The target is a DUF192 domain-containing protein from Candidatus Parvarchaeota.

Target sequence: MKERCDFYKNRKIIAKEVKYCRSFSSKVLGLMFTSSPGQGAFLPDVKDIHMNFVRFELRVIWLDKNFKVVHQTIARKWRLYNGPEEAQHVLELPVDKRYNIKVGDKLEIKIYGNKK

Starting nanobody, numbered sequentially along the chain: QVQLQESGGGLVQAGGSLRLSCTTSGFTSSLSSMSWFRQAPGEEREFVGAISWIDGSTYYADSVKGRFTISRDNAKNTFYLQMNSLKTEDTAVYYCAALVWWRGEKNRAKFDTYWGQGTQVTVSS

Co-folded model of the target and the binder:
Amino acid sequence: MKERCDFYKNRKIIAKEVKYCRSFSSKVLGLMFTSSPGQGAFLPDVKDIHMNFVRFELRVIWLDKNFKVVHQTIARKWRLYNGPEEAQHVLELPVDKRYNIKVGDKLEIKIYGNKK
Amino acid sequence: QVQLQESGGGLVQAGGSLRLSCTTSGFTSSLSSMSWFRQAPGEEREFVGAISWIDGSTYYADSVKGRFTISRDNAKNTFYLQMNSLKTEDTAVYYCAALVWWRGEKNRAKFDTYWGQGTQVTVSS
């Protein structure tokens, strides 16, 4: 089983079974070449993202070092998006689901799955 | 520094063919993908197609699928767009673009897009 993560706001789950992109190569790839965003992807220690070879739009959420939401947008295909200066991490989510996530929210993460 | 130069544009009759070239310099292992975009007067820049440097896969916009083919020649550092069955609506300035990546401060993944100057393609009826 590949690594996954869940996100919480005020101890309530808000995003579940998100792909955890631990390796540098997984951060470069993101959700490239997939047919579906699935439950999304989390890219730790990433500030800039690209949408090349990503077959769908994504809700992109930038988090600071304390997992506070500092910016979010809907990323269109074939574009590059740079995060604000204070951004430390990126959370990518499907656009066809609703998430109660606003700028200023502080999120908590739980990582699980195969850690070899 | 990364540099891209398009060539091969020109005037061609509808139904004809044209081959664009994009010669690259100043990068090697940091390249993620190469893309073609086009822009007609008064329009937004439109994606045409791309090839991944990671696994060689290609992808095309629906408007050109089956008519346009992307290829590369690594020995010449050249990236091509073969355009067949051209239509008047294919008239545009065509740009090649390179998405590059590198390992930045604090081991962050960093990306940038480099653009060529563009080459005019005009398809007459």

Every structure and binding outcome here is computed, not measured.

Relative to the starting design, would R108N be expected to raise or lower binding? Lower it, most likely. Arg108, in the binder's CDR3 loop, lies against the target's Gln88 and hydrogen bonds to it. Asparagine is shorter and uncharged, but the variant has no reliable predicted pose, so the cause is uncertain. The starting sequence remains the working design.

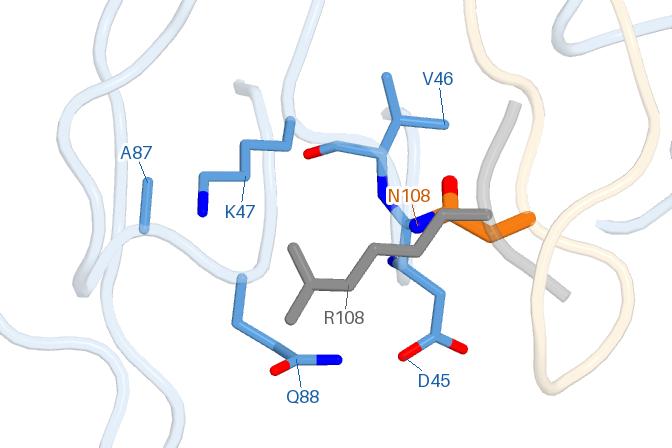
R108N near the target's Asp45, Lys47 and Gln88, with the old side chain in gray, the new one in orange and target residues in blue. Dashes in these pictures mark polar contacts in a single prediction; some don't hold up in repeat predictions, and the text doesn't count them.

Could F111M cost the binder some of its grip? Yes, the predicted grip loosens. Phe111 in CDR3 nestles among the target's Val28, Asp48, His50 and Leu80. The methionine variant cannot be placed with confidence, though a flexible chain plausibly fills this site less well than a flat, rigid ring.

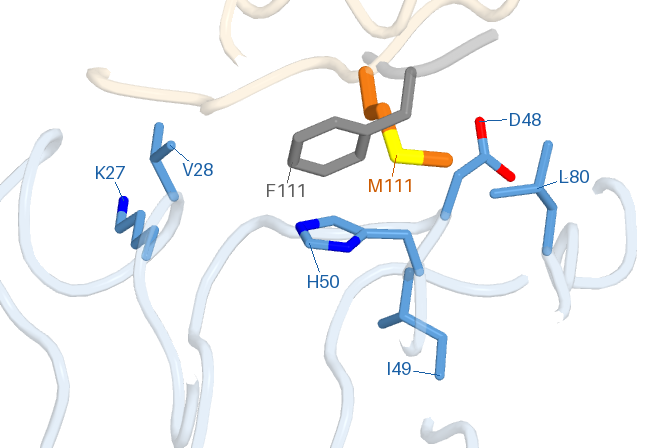
F111M among the target's Val28, Asp48, His50 and Leu80.

How should the W101I variant rank against the working design? Below it in predicted binding. Trp101 in CDR3 covers Phe24 and Val28, hydrophobic residues on a target helix. Isoleucine may be too small to span both, although there is no trustworthy pose to confirm this.

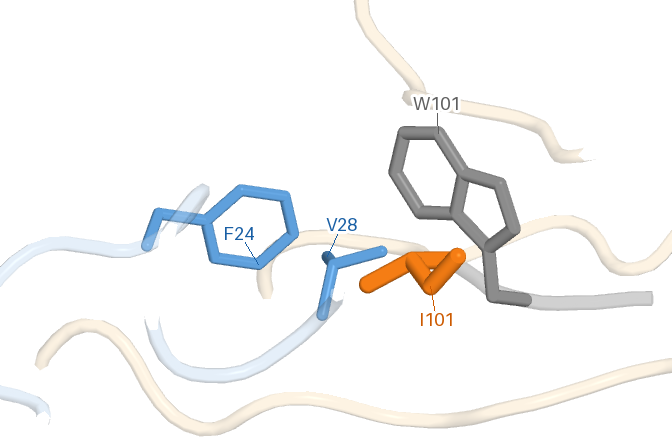
W101I beside the target's Phe24 and Val28.

Would A109K be expected to strengthen or weaken binding? Weaken it, most likely. Ala109 in CDR3 touches the target's Phe24, and with lysine the binder's placement becomes uncertain. One possibility is that a positive charge is unwelcome between that ring and the target's nearby Lys27.

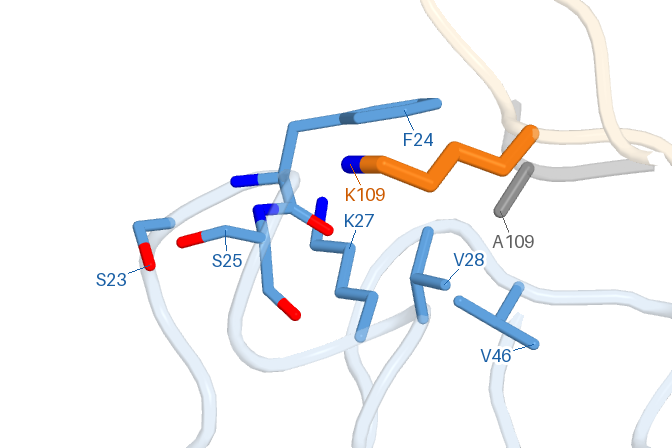
A109K laid onto the earlier design's pose, near the target's Phe24, Lys27 and Val46.

Could D112E loosen the binder's hold? Yes, the modelled hold weakens. Asp112 in CDR3 only grazes the target's Leu80, and glutamate keeps its charge while adding a carbon. No dependable pose emerges, and so slight a contact does not explain the loss.

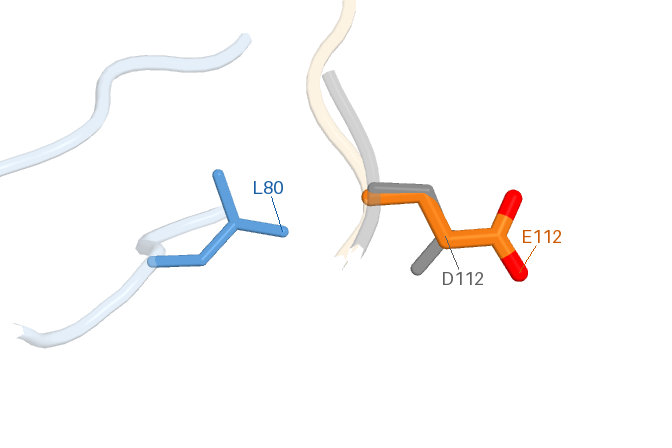
D112E laid onto the earlier design's pose, beside the target's Leu80.

Where should D55N rank against the working design? Far above it in predicted binding. This CDR2 position rests against the target's Phe33 both before and after, and a neutral amide probably suits that aromatic neighbor better than a negative charge does.

Contacts also shift farther away. The binder's Lys106 gains a backbone hydrogen bond to the target's Gln88, while its Arg108 trades a hydrogen bond with Gln88 for one with the target's Glu85 backbone and meets Lys47. The binder's Phe37 leaves the target's Trp78, and its Lys110 loses a salt bridge to Asp48. D55N joins the working design.

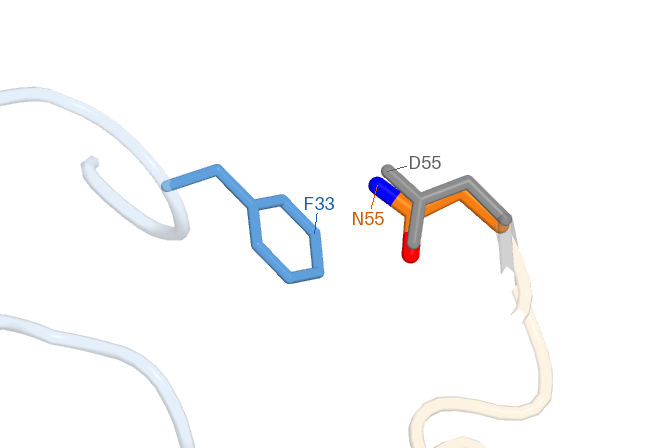
D55N against the target's Phe33.

Would K110R be expected to raise or lower binding? Raise it, most likely. Lys110 in CDR3 now leans on the target's Lys47. Arginine keeps that contact and also reaches the target's Asp48, restoring a salt bridge. That pairing seems to outweigh the cost of bringing a positive charge close to Lys47, and K110R is carried forward.

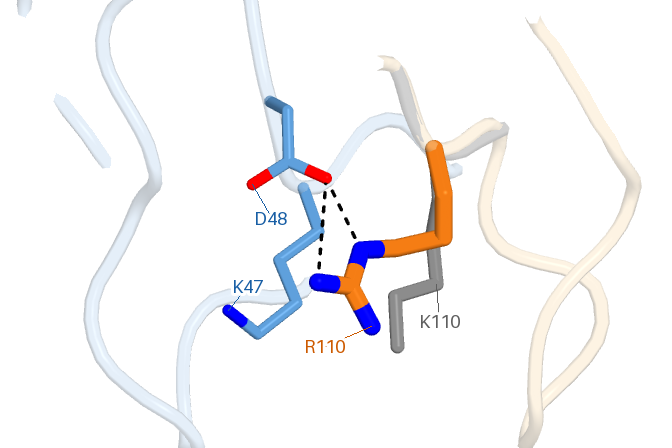
K110R beside the target's Lys47 and Asp48.

Could F111I cost the binder some grip? Yes, the computed grip loosens. Isoleucine keeps this CDR3 position's backbone hydrogen bond to the target's Asp48 and its contact with His50, but gives up Val28 for Ile49 and Leu80. Other binder residues adjust too: Trp101 gains the target's His50, for example, while Leu99 loses Asn52 and Ala109 loses Phe24. Together with the methionine result, this suggests that the site prefers an aromatic ring, so Phe111 stays.

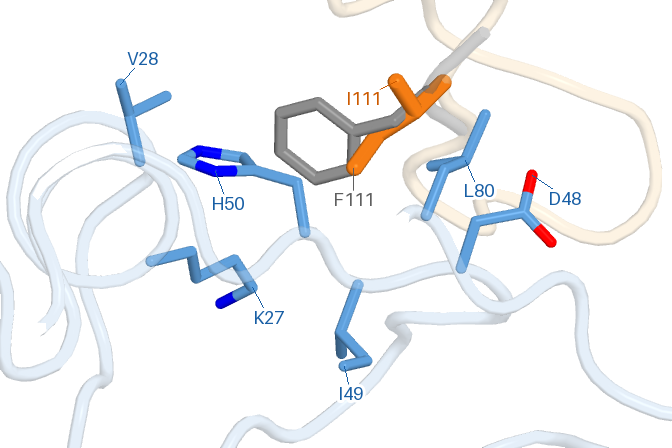
F111I among the target's Val28, Asp48, Ile49, His50 and Leu80.

How should A50F rank against the working design? Far below it in predicted binding. Ala50 in CDR2 tucks against the target's Phe53 and Trp78. The variant yields no convincing pose, and the likely reason is crowding, since a space that fits a methyl group may have no room for a ring.

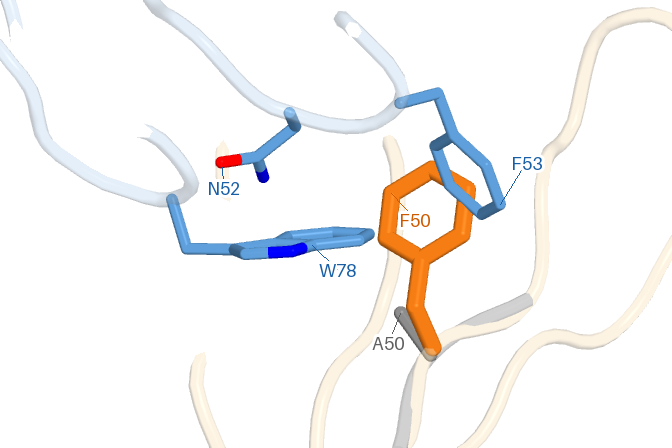
A50F laid onto the earlier design's pose, near the target's Asn52, Phe53 and Trp78.

Should S52M be expected to raise or lower binding? Lower it, most likely by a wide margin. Ser52 in CDR2 sits against the target's Phe33 and Phe53. Methionine keeps both and adds Met32, but its binder neighbors lose out: Ile54 parts from the target's Leu29 and Met32, and Asn55 from Phe33. The larger side chain appears to prop the loop away from the surface, and new contacts from the binder's Phe37 and Tyr59 do not compensate.

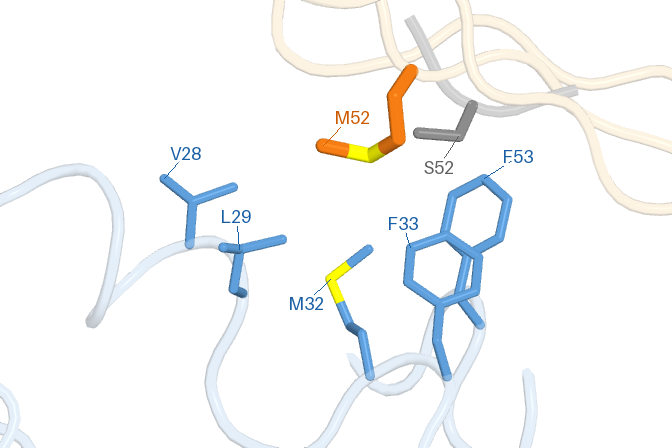
S52M near the target's Leu29, Met32, Phe33 and Phe53.

Could R108S weaken the binder's grip? No, the predicted grip stays about as before. Arg108 now contacts the target's Asp45, Lys47 and Gln88, hydrogen bonds to the backbones of Glu85 and Ala87, and forms a salt bridge with Glu85. Serine hardly reaches the target, and some neighboring hydrogen bonds disappear as well.

In exchange, the binder's Asn107 engages the target's Phe24 and Lys27, its Lys106 meets Asp45, and its Glu105 no longer sits near the like-charged Glu85. CDR3 seems able to rearrange and offset the loss. With no clear gain, the working design keeps arginine.

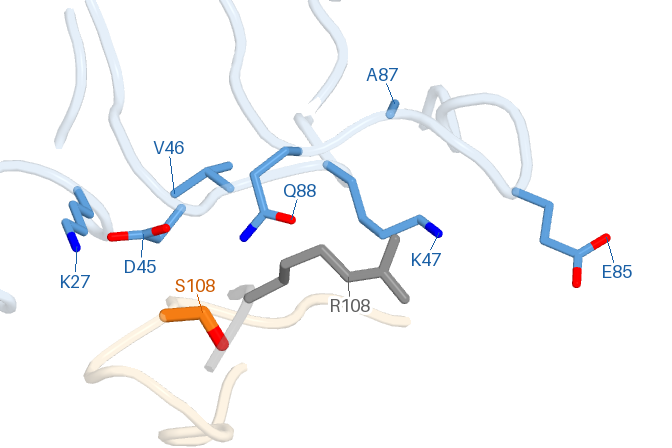
R108S near the target's Lys27, Asp45, Lys47, Glu85 and Gln88.

Where should S52N rank against the working design? Far below it in modelled binding. The new asparagine keeps the target's Phe33 but loses Phe53, and the binder's Ile54 and Asn55 shed the same contacts as they do with methionine. When a polar and a hydrophobic replacement cause the same disruption, size is the likely problem.

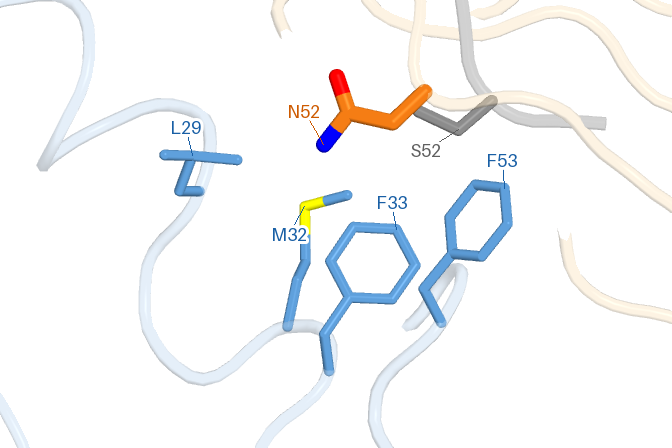
S52N near the target's Leu29, Met32, Phe33 and Phe53.

Would S32I be expected to strengthen or weaken binding? Strengthen it, most likely. Ser32 in CDR1 merely brushes the target's His50, whereas isoleucine settles against the target's Val28 and Met32. It probably helps by burying more of the hydrophobic patch that the other two loops already share. S32I enters the working design.

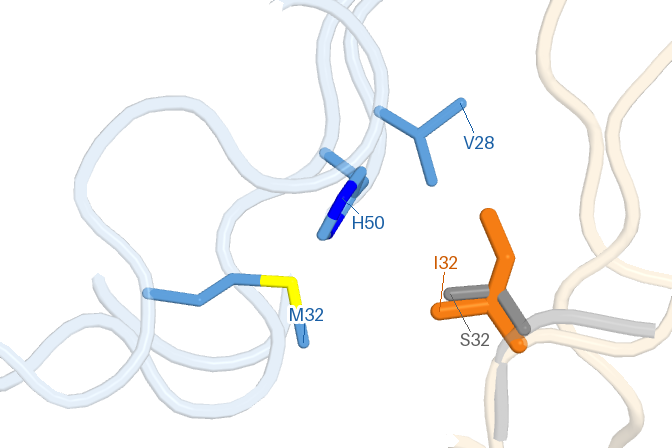
S32I beside the target's Val28, Met32 and His50.

Could R103I cost the binder some of its hold? No, the computed hold is much the same. Both side chains at this CDR3 position lie against the target's Phe24, which suggests that the contact relies on carbon surface more than on charge. Arg103 is retained.

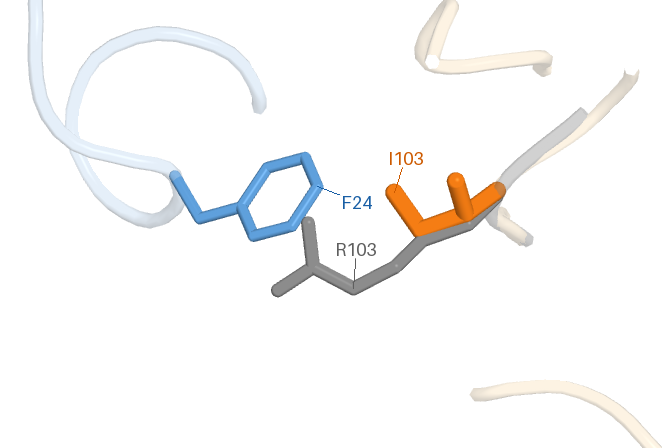
R103I against the target's Phe24.

How should K106R rank against the working design? About level with it in predicted binding. Lys106 in CDR3 has a backbone hydrogen bond to the target's Gln88. Arginine keeps it and adds bonds to Gln88 and the Glu85 backbone, but these may do little more than replace bonds to water. The mutation is not kept.

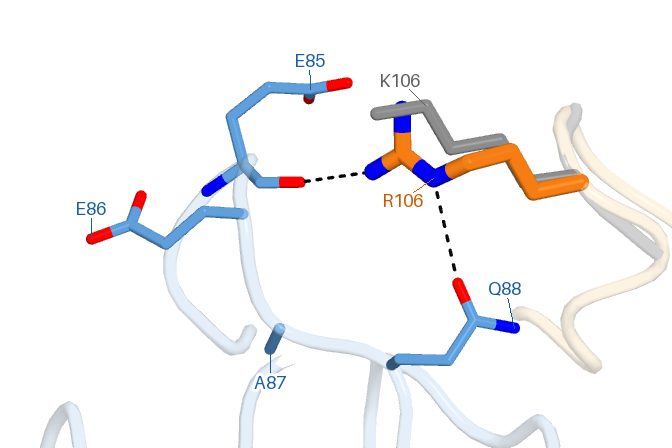
K106R near the target's Glu85, Glu86, Ala87 and Gln88.

Would Y59F be expected to raise or lower binding? Neither; it would likely leave binding about unchanged. Tyr59 in CDR2 rests on the target's Trp78, and phenylalanine does the same while also touching Phe53. The hydroxyl appears dispensable, but the working design keeps tyrosine.

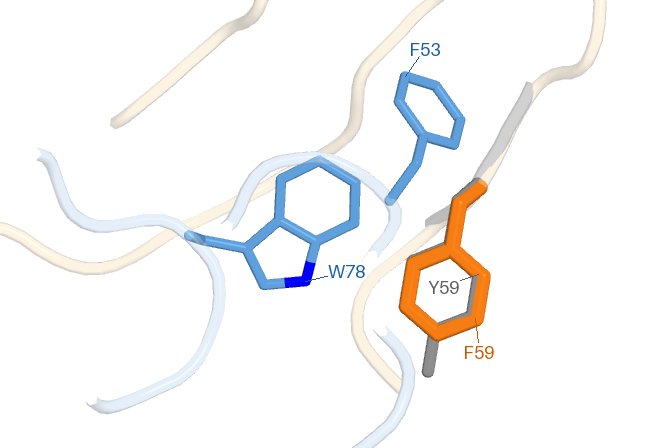
Y59F beside the target's Phe53 and Trp78.

Could A109Y loosen the binder's grip? No, the modelled grip holds roughly steady. Tyrosine preserves alanine's contacts with the target's Phe24 and Val46 and its backbone pairing with Asp45 and Lys47, and it adds Lys27. Meanwhile the binder's Ile32, Trp101 and Arg103 lose touch with the target's Met32, Val28 and Phe24, respectively. Gains and losses seem to cancel, and Ala109 stays.

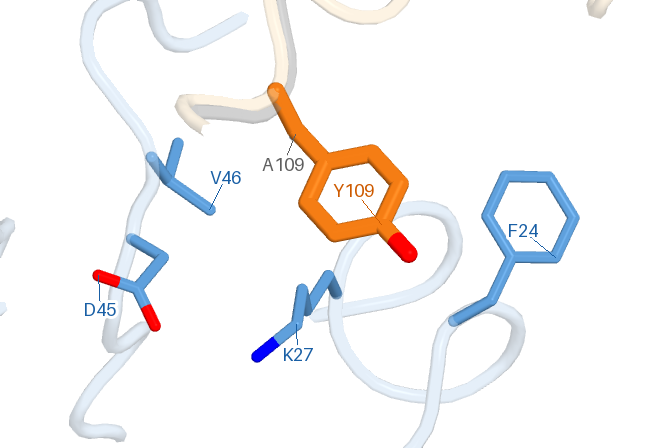
A109Y among the target's Phe24, Lys27, Asp45 and Val46.

The best design overall carries S32I, D55N and K110R. Its interface is confidently modelled, and it is predicted to bind far better than the starting nanobody.

Final sequence: QVQLQESGGGLVQAGGSLRLSCTTSGFTSSLISMSWFRQAPGEEREFVGAISWINGSTYYADSVKGRFTISRDNAKNTFYLQMNSLKTEDTAVYYCAALVWWRGEKNRARFDTYWGQGTQVTVSS

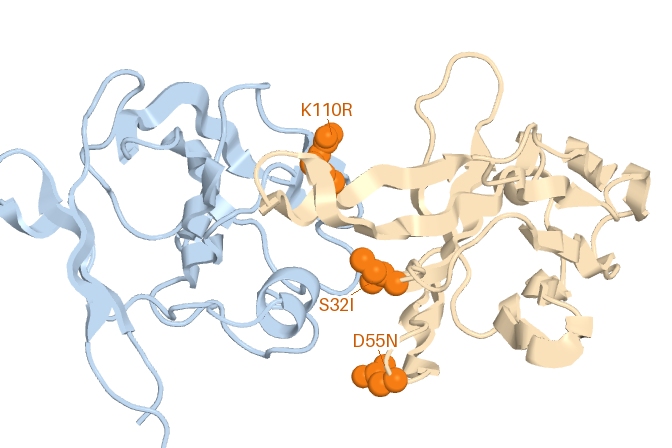
The whole final complex, with the target in pale blue, the binder in pale orange and the S32I, D55N and K110R side chains as orange spheres.

The predictions favor a binder that covers the target's hydrophobic surface at Phe24, Val28, Leu29, Met32 and Phe33. On the binder, that means aromatic rings at Trp101 and Phe111, a hydrophobic side chain at position 32 to accompany Ile54, and neutral asparagine in place of aspartate at 55. Binder positions 50 and 52, facing the target's Phe53, do best when small. Along the target's polar stretch from Asp45 to Asp48, the favored arrangement is backbone pairing from binder position 109 and a salt bridge from arginine at 110.

The changes to avoid are added bulk at binder positions 50 and 52, loss of the ring at 101 or 111, lysine at 109 and, for less clear reasons, asparagine at 108 or glutamate at 112, though those last three are tried only in the starting design. Positions 59, 103, 106, 108 and 109 each tolerate a substitution without a clear predicted gain, even when it adds contacts.